Tuning a minibinder against a clostridial LysM protein

The surface covered here belongs to a LysM peptidoglycan-binding domain-containing protein from Clostridia. It spans a helical face with its flanking loops and the edge of a neighboring strand. The 69-residue binder lays two helices over the helical face and runs its N-terminal loop along the strand. Every structure and binding outcome below is computed, with nothing measured at the bench.

Target: MKRQLPPCPGGVYWEVAYGDTLYEIARATNVPLKVLIAANPNVNPQNLQVGQQICIPDCPSGVFWEVAPGDTLYKISQATKKPLDRILAANPGIEPENLQVGQFICIPE

Starting binder: GSRMYTYEDYDEIMFRIFDELAEEYGLSKEQIRKVQADYDVEVKSVDDDMSEAELHAILEAIVRRVLAR

A model of the two together, with the target as the first chain:
């Protein structure tokens, strides 16, 4: 096992270079800044280190659902009209019974 | 959907405003990085319903704070 990487199911890593900010990483990757920050909860935006690995979520549709209190994947499936199994497939490693408020769910095409 | 979120909902406007402010204030590359890093800390508390004028005021306040005087 190499250096411990933060969890990034279904996504890819961005290796921080000198001068990078999460702002510019979000701009460069077309991931909404709030989504990028939520995917990297242990990253201090004011102290990025050269070589640090930033999780870049992969969501081909570019559409995310922000989890609110009381949300379930079943309710999200109903609201978005996307089958639950498609939502699960688009979000590898998701814990359906343990959604966190502020978590972003990729909504499949 | 009430909770659906895309790149275009907010970030495109924010990027444009910061680009304009950076040019207006003549920010150096290092100052731009500091402004961006400060915004990255504050973005969680920026309301998705905020008007462009309100967002502009928040972003300009960060710029002025980085310029410090």
């Amino acid at each position: 096992m190499k250096r411990q990487l933060p969890p990034c199911p279904g996504g890819v890593y961005w290796e921080v270079a000198y001068g990078d900010t999460l702002y510019e990483i979000a701009r460069a990757t077309n991931v909404p800044l709030k989504v990028l920050i939520a995917a990297n909860p242990n990253v201090n935006p004011q102290n990025l280190q050269v070589g640090q690995q930033i999780c870049i979520p992969d969501c081909p549709s570019g559409v995310f659902w922000e989890v609110a209190p009381g949300d379930t994947l079943y309710k999200i499936s109903q609201a978005t009209k996307k089958p639950l199994d498609r939502i699960l497939a688009a979000n590898p490693g998701i814990e359906p019974e343990n959604l966190q408020v502020g978590q972003f769910i990729c909504i499949p095409e | 959907g009430s909770r659906m979120y895309t790149y275009e909902d907010y970030d495109e406007i924010m990027f444009r405003i910061f680009d304009e402010l950076a040019e207006e204030y003549g920010l150096s590359k290092e100052q731009i990085r500091k402004v961006q890093a400060d915004y990255d800390v504050e973005v969680k508390s920026v309301d998705d319903d905020m008007s462009e004028a309100e967002l502009h005021a928040i972003l300009e306040a960060i710029v002025r704070r980085v310029l410090a005087r």

Each step mutates the reference, meaning the best design so far, and is judged against it. Mutations are always in the binder.

Step 1. M4→Y changes an N-terminal loop residue that rests on target V63, W65 and T80. Were the binder to take it on, predicted binding would be about the same. Tyrosine touches the same three residues, while binder M14 loses target L33. The ring seems to offer nothing beyond methionine, so M4 stays.

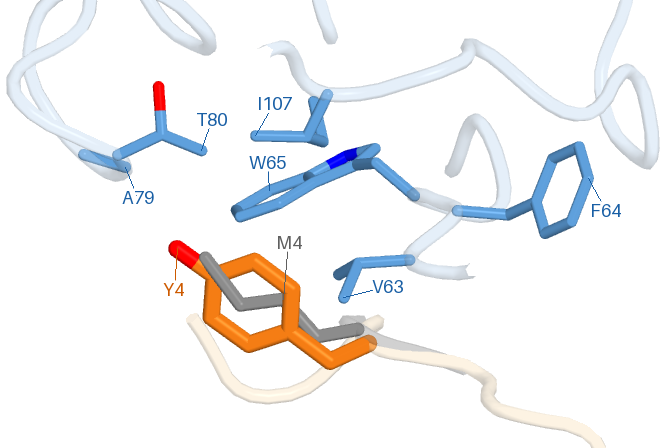
M4→Y near target V63, W65 and T80, with the old side chain gray, the new one orange and target residues blue. Each close-up shows one of several predicted models, with close polar atoms joined by dashes; the text goes by what most predictions agree on, which may be fewer bonds.

Step 2. D11→M replaces a helix 1 aspartate that lies against target P32 and hydrogen bonds to the backbone of L33. Assuming the binder acquires it, the modelled complex is less stable. Methionine touches target A26, P32 and L33 but cannot make that bond, and binder residues 4 to 6 shed some contacts. The added greasy surface probably doesn't repay the lost polar anchor.

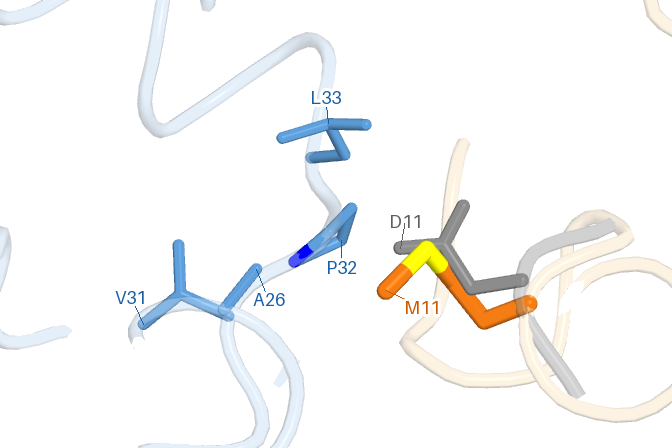
D11→M beside target A26, V31, P32 and L33.

Step 3. Y5→A comes with F18→L. Binder Y5 contacts target P32, K34, V35, F64 and F104 and shares a backbone hydrogen bond with F64; binder F18 leans on target Y23. Predicted binding for the pair: far worse than the reference. The model cannot place the binder with confidence, so there are no new contacts to read. I suspect the loss of the well-connected Y5 ring, but the two mutations aren't separated.

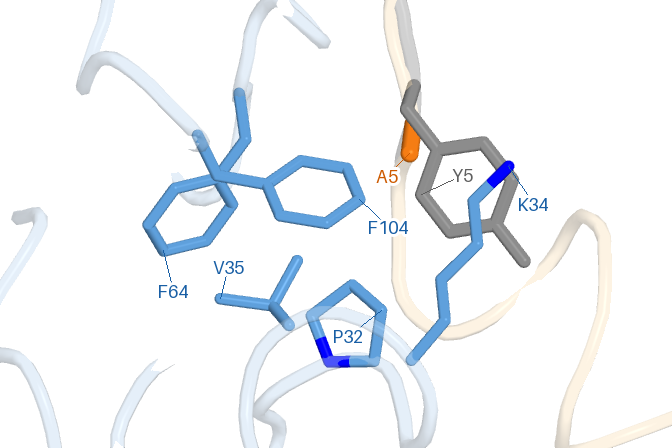
Y5→A among target P32, K34, V35, F64 and F104.

Step 4. E8→Y alters a helix 1 position with no consistent hold on the target. The predicted effect on binding is favorable, and this becomes the reference. Tyrosine makes no lasting contact either. Elsewhere, binder R3 gains a salt bridge to target D71, while binder M4 and Y5 lose target T80 and V35, respectively. These contacts don't really explain the gain.

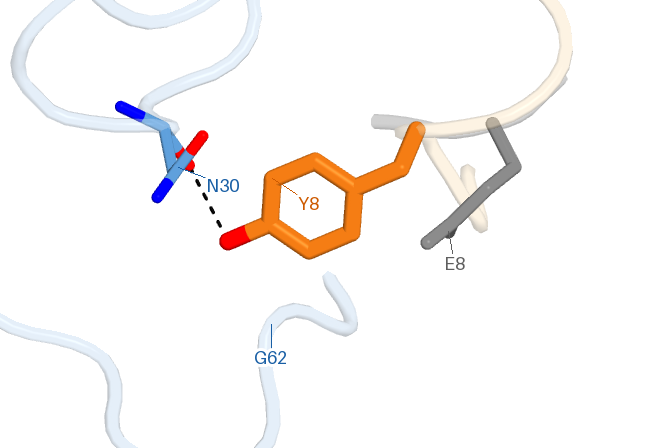
E8→Y with target N30 and G62.

Step 5. D19→E and V43→F arrive together. Binder D19, in helix 1, forms a salt bridge with target R27, and V43, in helix 2, sits against target L33 and K34. Honestly, this mutant looks like a big step backward in the prediction. E19 keeps the bridge, but F43 trades L33 for I37, and binder V46 loses its backbone hydrogen bond to target K34. A bulky ring may be pushing this end of the helix away, though the glutamate could share the blame.

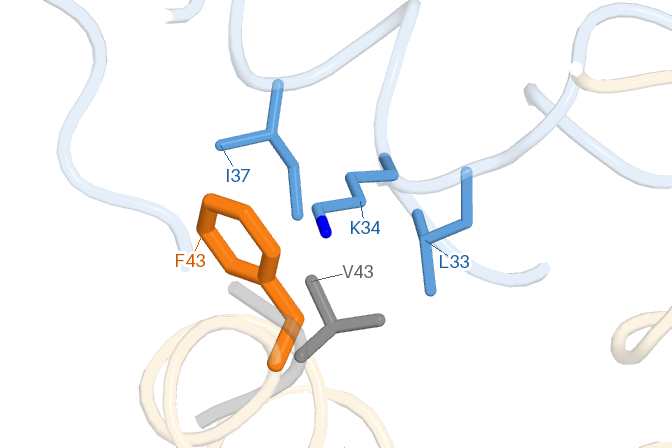
V43→F next to target L33, K34 and I37.

Step 6. R3→H swaps a loop arginine that touches target W65, pairs backbone to backbone with E66 and forms a salt bridge with D71. With histidine here, the model predicts essentially no change in binding. The W65 contact and backbone bond survive, while the bridge goes, suggesting that it contributes little. R3 is kept.

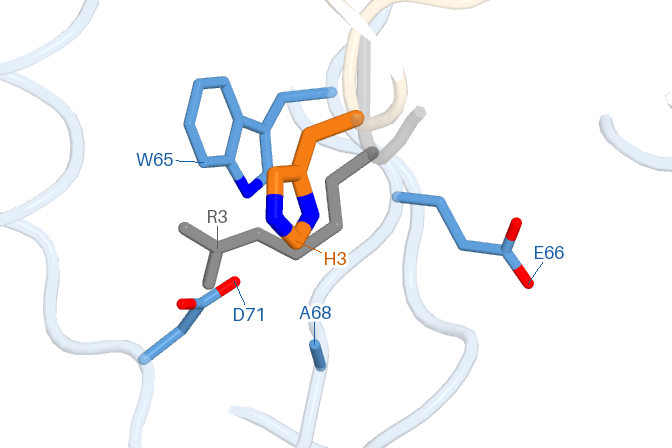
R3→H alongside target W65, E66, A68 and D71.

Step 7. Y8→D is paired with D11→Y. Binder Y8 has no regular partner, and D11 hydrogen bonds to the target's L33 backbone. Given both, the complex is expected to be less stable. D8 stays unengaged, while Y11 lies on target P32 and L33 and bonds to the K34 backbone instead. Either could be responsible: one removes the tyrosine gained in step 4, and the other gives up the same anchor as step 2.

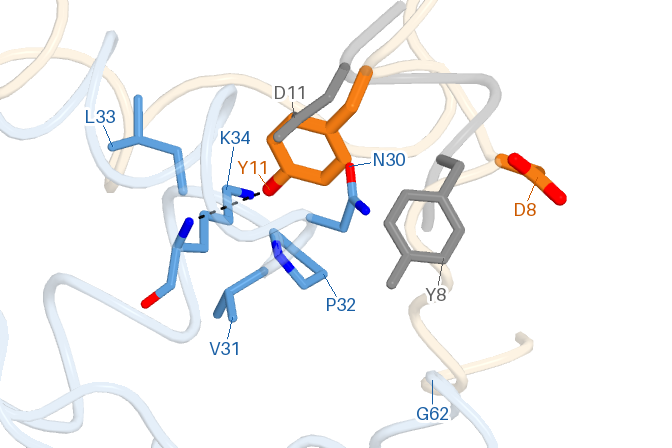
D11→Y and Y8→D with target N30, V31, P32, L33, K34 and G62.

Step 8. D19→N and D48→G remove two binder charges. D19 pairs with target R27, while D48, in the loop after helix 2, pairs with target K34 and sits near the like-charged E66. Computed binding for this variant: much weaker than the reference. No reliable bound arrangement emerges. Losing both salt bridges at once may be too much, and glycine could also loosen the loop.

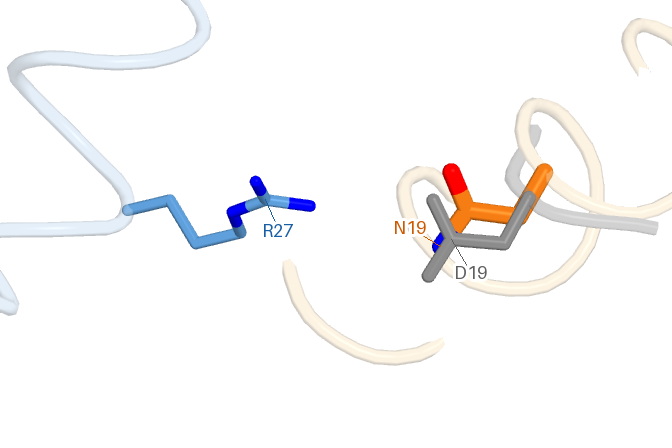
D19→N with target R27.

Step 9. F15→D replaces a helix 1 ring lying on target Y23 and R27. The modelled effect on binding is unfavorable. Aspartate hydrogen bonds to Y23 and forms a salt bridge with R27, which sounds attractive, but binder M14 loses Y23 and binder R3 loses target W65 and D71. Covering this patch with a ring is probably worth more than polar bonds that must compete with water.

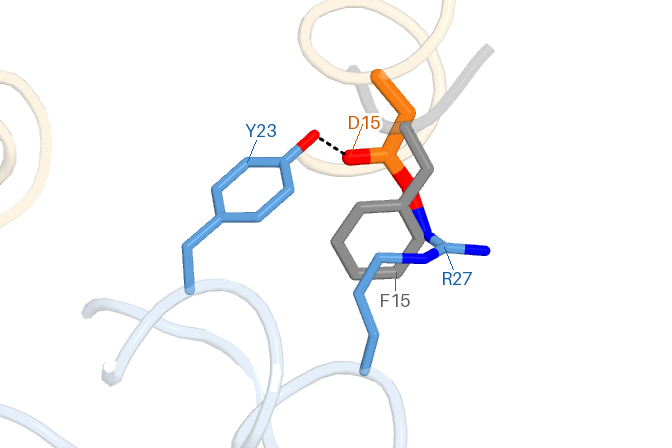
F15→D facing target Y23 and R27.

Step 10. K44→M comes with R69→Q. Binder K44, in helix 2, only grazes target K34 and I37, and the C-terminal R69 has no persistent contact. Frankly, the double mutant looks like an improvement in the model, and both mutations are carried forward. M44 settles against K34 and I37, while Q69 remains unengaged. Methionine plausibly suits these aliphatic surfaces and removes a positive charge beside a target lysine, but its share isn't isolated.

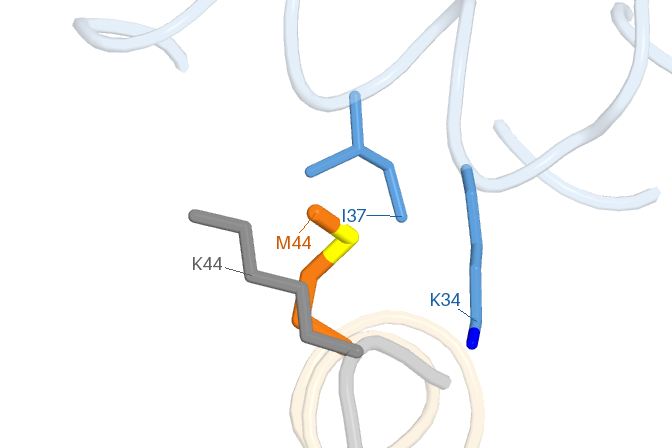
K44→M beside target K34 and I37.

Step 11. V41→A trims a helix 2 residue touching target P45 and Q46. Were the binder to adopt it, predicted binding would improve, so it joins the reference. Alanine keeps only Q46. Fewer contacts needn't be worse: a smaller side chain may let the helix seat more comfortably, and alanine favors helices more than valine does.

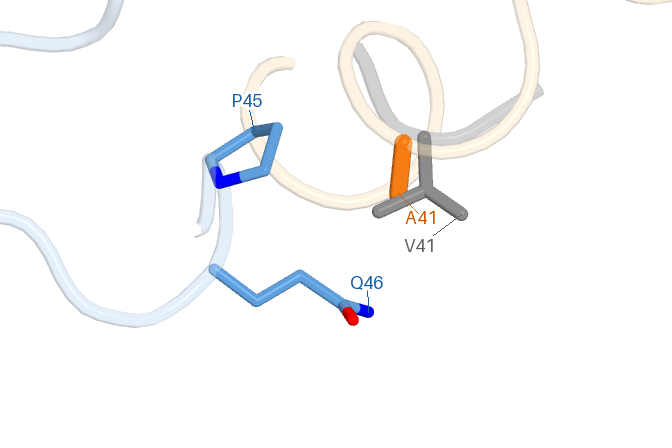
V41→A next to target P45 and Q46.

Step 12. R3→H returns on the updated reference, where the arginine's only steady contact is its backbone bond to target E66. Assuming the swap, the modelled complex is about as stable as before. Histidine retains the bond and adds target W65 and A68. The backbone pairing seems to matter more than the side chain, and R3 stays.

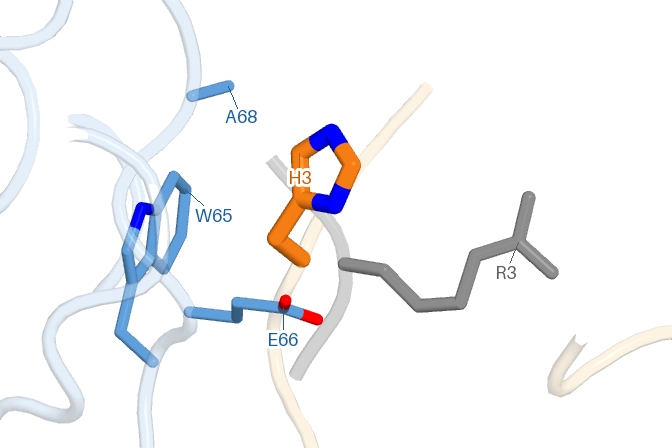
R3→H near target W65, E66 and A68.

Step 13. Q36→E charges a helix 2 glutamine that hydrogen bonds to target T21 and E24 and rests against both, plus Y23. Predicted binding: roughly equal to the reference. Glutamate keeps the packing and the T21 bond but loses the E24 bond, leaving like charges close together. Perhaps solvent softens the repulsion. Q36 remains.

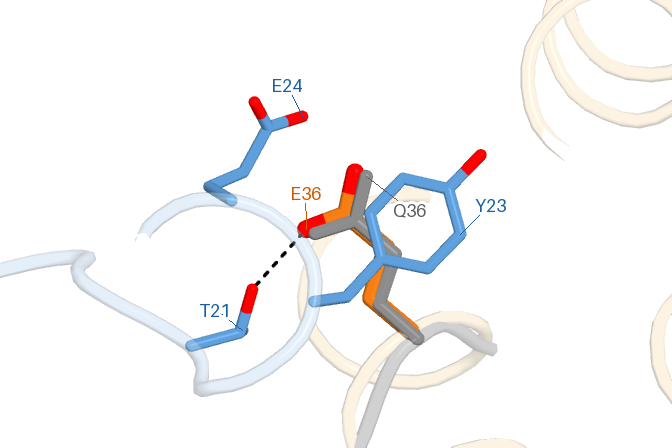
Q36→E among target T21, Y23 and E24.

Step 14. D48→N neutralizes the loop aspartate that pairs with target K34 near E66. The computed effect on binding is negligible, and D48 stays. Asparagine touches and hydrogen bonds to K34, while binder R3 picks up target W65, A68 and D71. This charge looks dispensable alone, so step 8 more likely reflects D19→N, the glycine or their combination.

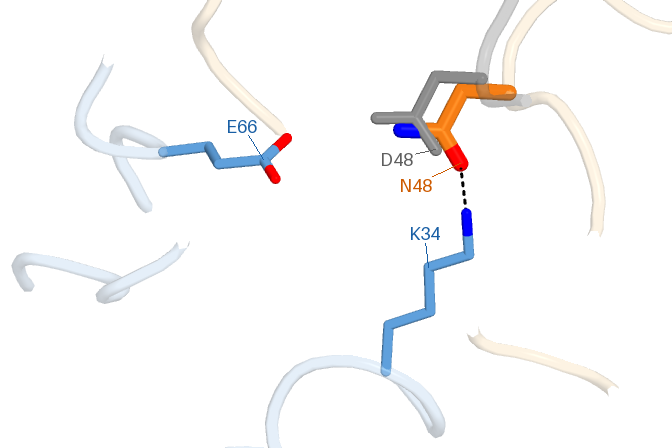
D48→N with target K34 and E66.

Step 15. R3→H is now combined with F18→M. Binder R3 has its backbone bond to target E66, and F18 rests on target Y23. Honestly, the prediction looks like a wash, and neither is kept. H3 holds the bond and touches W65, M18 still meets Y23, and binder M4 gains target I107. Position 18 apparently needn't be aromatic, which adds to my suspicion of Y5→A in step 3.

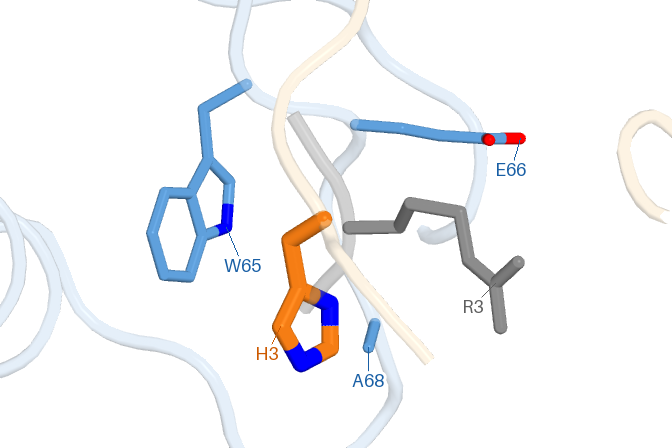
R3→H beside target W65, E66 and A68.

Step 16. F15→D is paired with Y39→F. Binder F15 covers target Y23 and R27, and Y39, in helix 2, touches target L33. Were the binder to take both, the predicted result would be a loss of binding. F39 keeps L33. D15 again bonds to Y23 and R27, but binder D19 loses its own R27 bridge, as if the two aspartates compete. Step 9 makes F15→D the likelier cause.

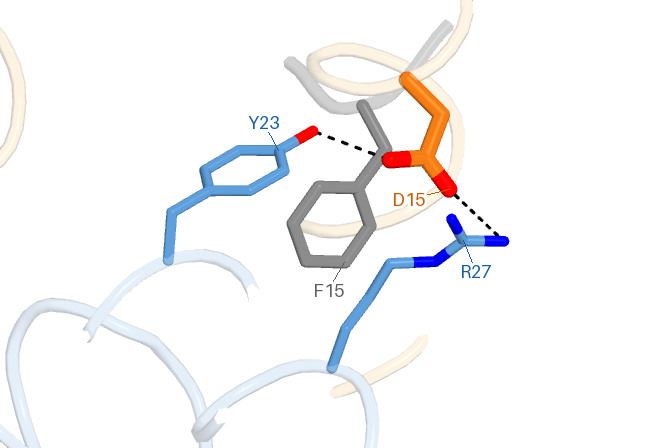
F15→D against target Y23 and R27.

Step 17. Y39→F alone removes the hydroxyl from the ring on target L33. With it, the complex is expected to be about equally stable. Phenylalanine contacts L33 and Y23, so the hydroxyl seems unimportant, and the previous loss points more firmly to F15→D. Y39 stays.

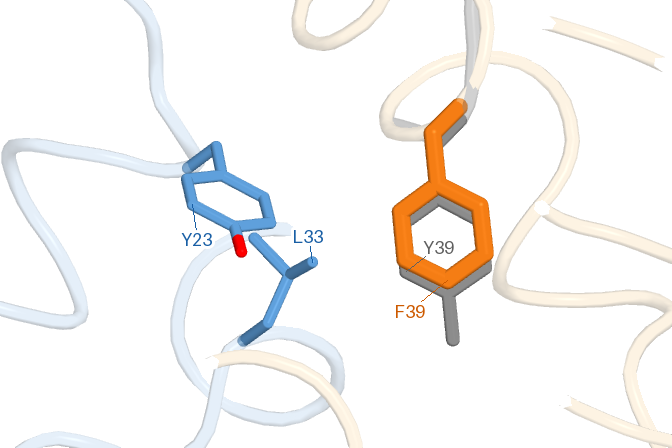
Y39→F near target Y23 and L33.

Step 18. M4→V shortens the loop residue spanning target V63, W65 and T80. Modelled binding: about level with the reference. Valine reaches only W65. Together with step 1, that suggests a position tolerant of hydrophobic side chains of quite different sizes. M4 is retained.

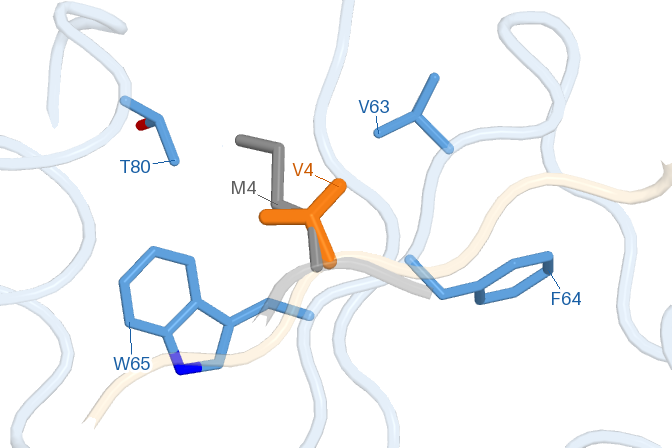
M4→V with target V63, F64, W65 and T80.

Step 19. D40→I replaces a helix 2 aspartate that hydrogen bonds to the backbone of target L22 and Y23 and touches both, along with P45. The predicted effect on binding is unfavorable. Isoleucine adds target L33 and I37 but forfeits the bonds, and binder V43 loses L33 and K34. Aspartate probably caps exposed amides at the start of the target helix, a job no hydrocarbon can do.

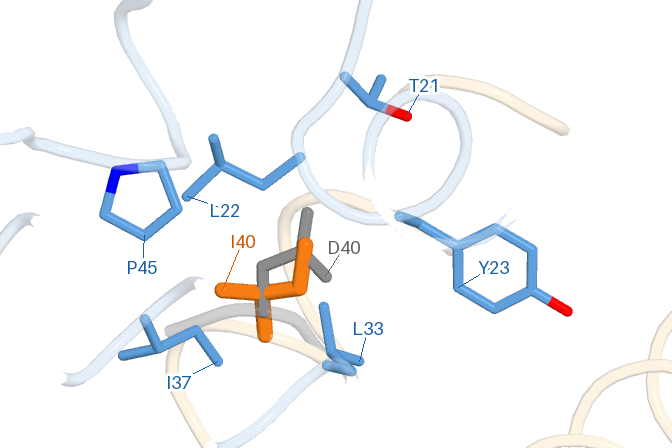
D40→I among target T21, L22, Y23, L33, I37 and P45.

The best design overall is the reference from step 11, carrying E8→Y, V41→A, K44→M and R69→Q. It is predicted to bind far better than the starting design, with a confidently modelled interface.

Final binder: GSRMYTYYDYDEIMFRIFDELAEEYGLSKEQIRKVQADYDAEVMSVDDDMSEAELHAILEAIVRRVLAQ

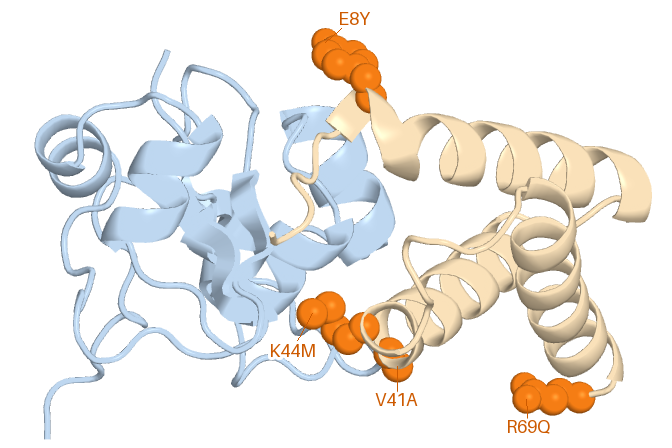
The final complex, with the target pale blue, the binder pale orange and side chains that differ from the start as orange spheres.

So what does this target want? The predictions favor aspartates at binder positions 11 and 40, bonding to the target backbone at L33 and at L22 and Y23. Hydrophobic replacements at either fare worse despite touching more residues. They also favor a ring at 15 over target Y23 and R27, a small residue at 41 beside target Q46, and tyrosine at 8 for reasons that remain unclear.

On the weaker evidence of paired mutations, they favor keeping Y5 against target P32 and F104, an aspartate at 19 for target R27, a compact hydrophobe at 43, and methionine at 44 against target K34 and I37. The N-terminal loop keeps its backbone pairing with target F64 and E66, while binder positions 3, 4, 18, 36, 39 and 48 each tolerate some change without a predicted gain. The moves to avoid are trading backbone hydrogen bonds for grease, putting an acid in place of F15, and probably crowding position 43 or stripping both the D19 and D48 salt bridges at once.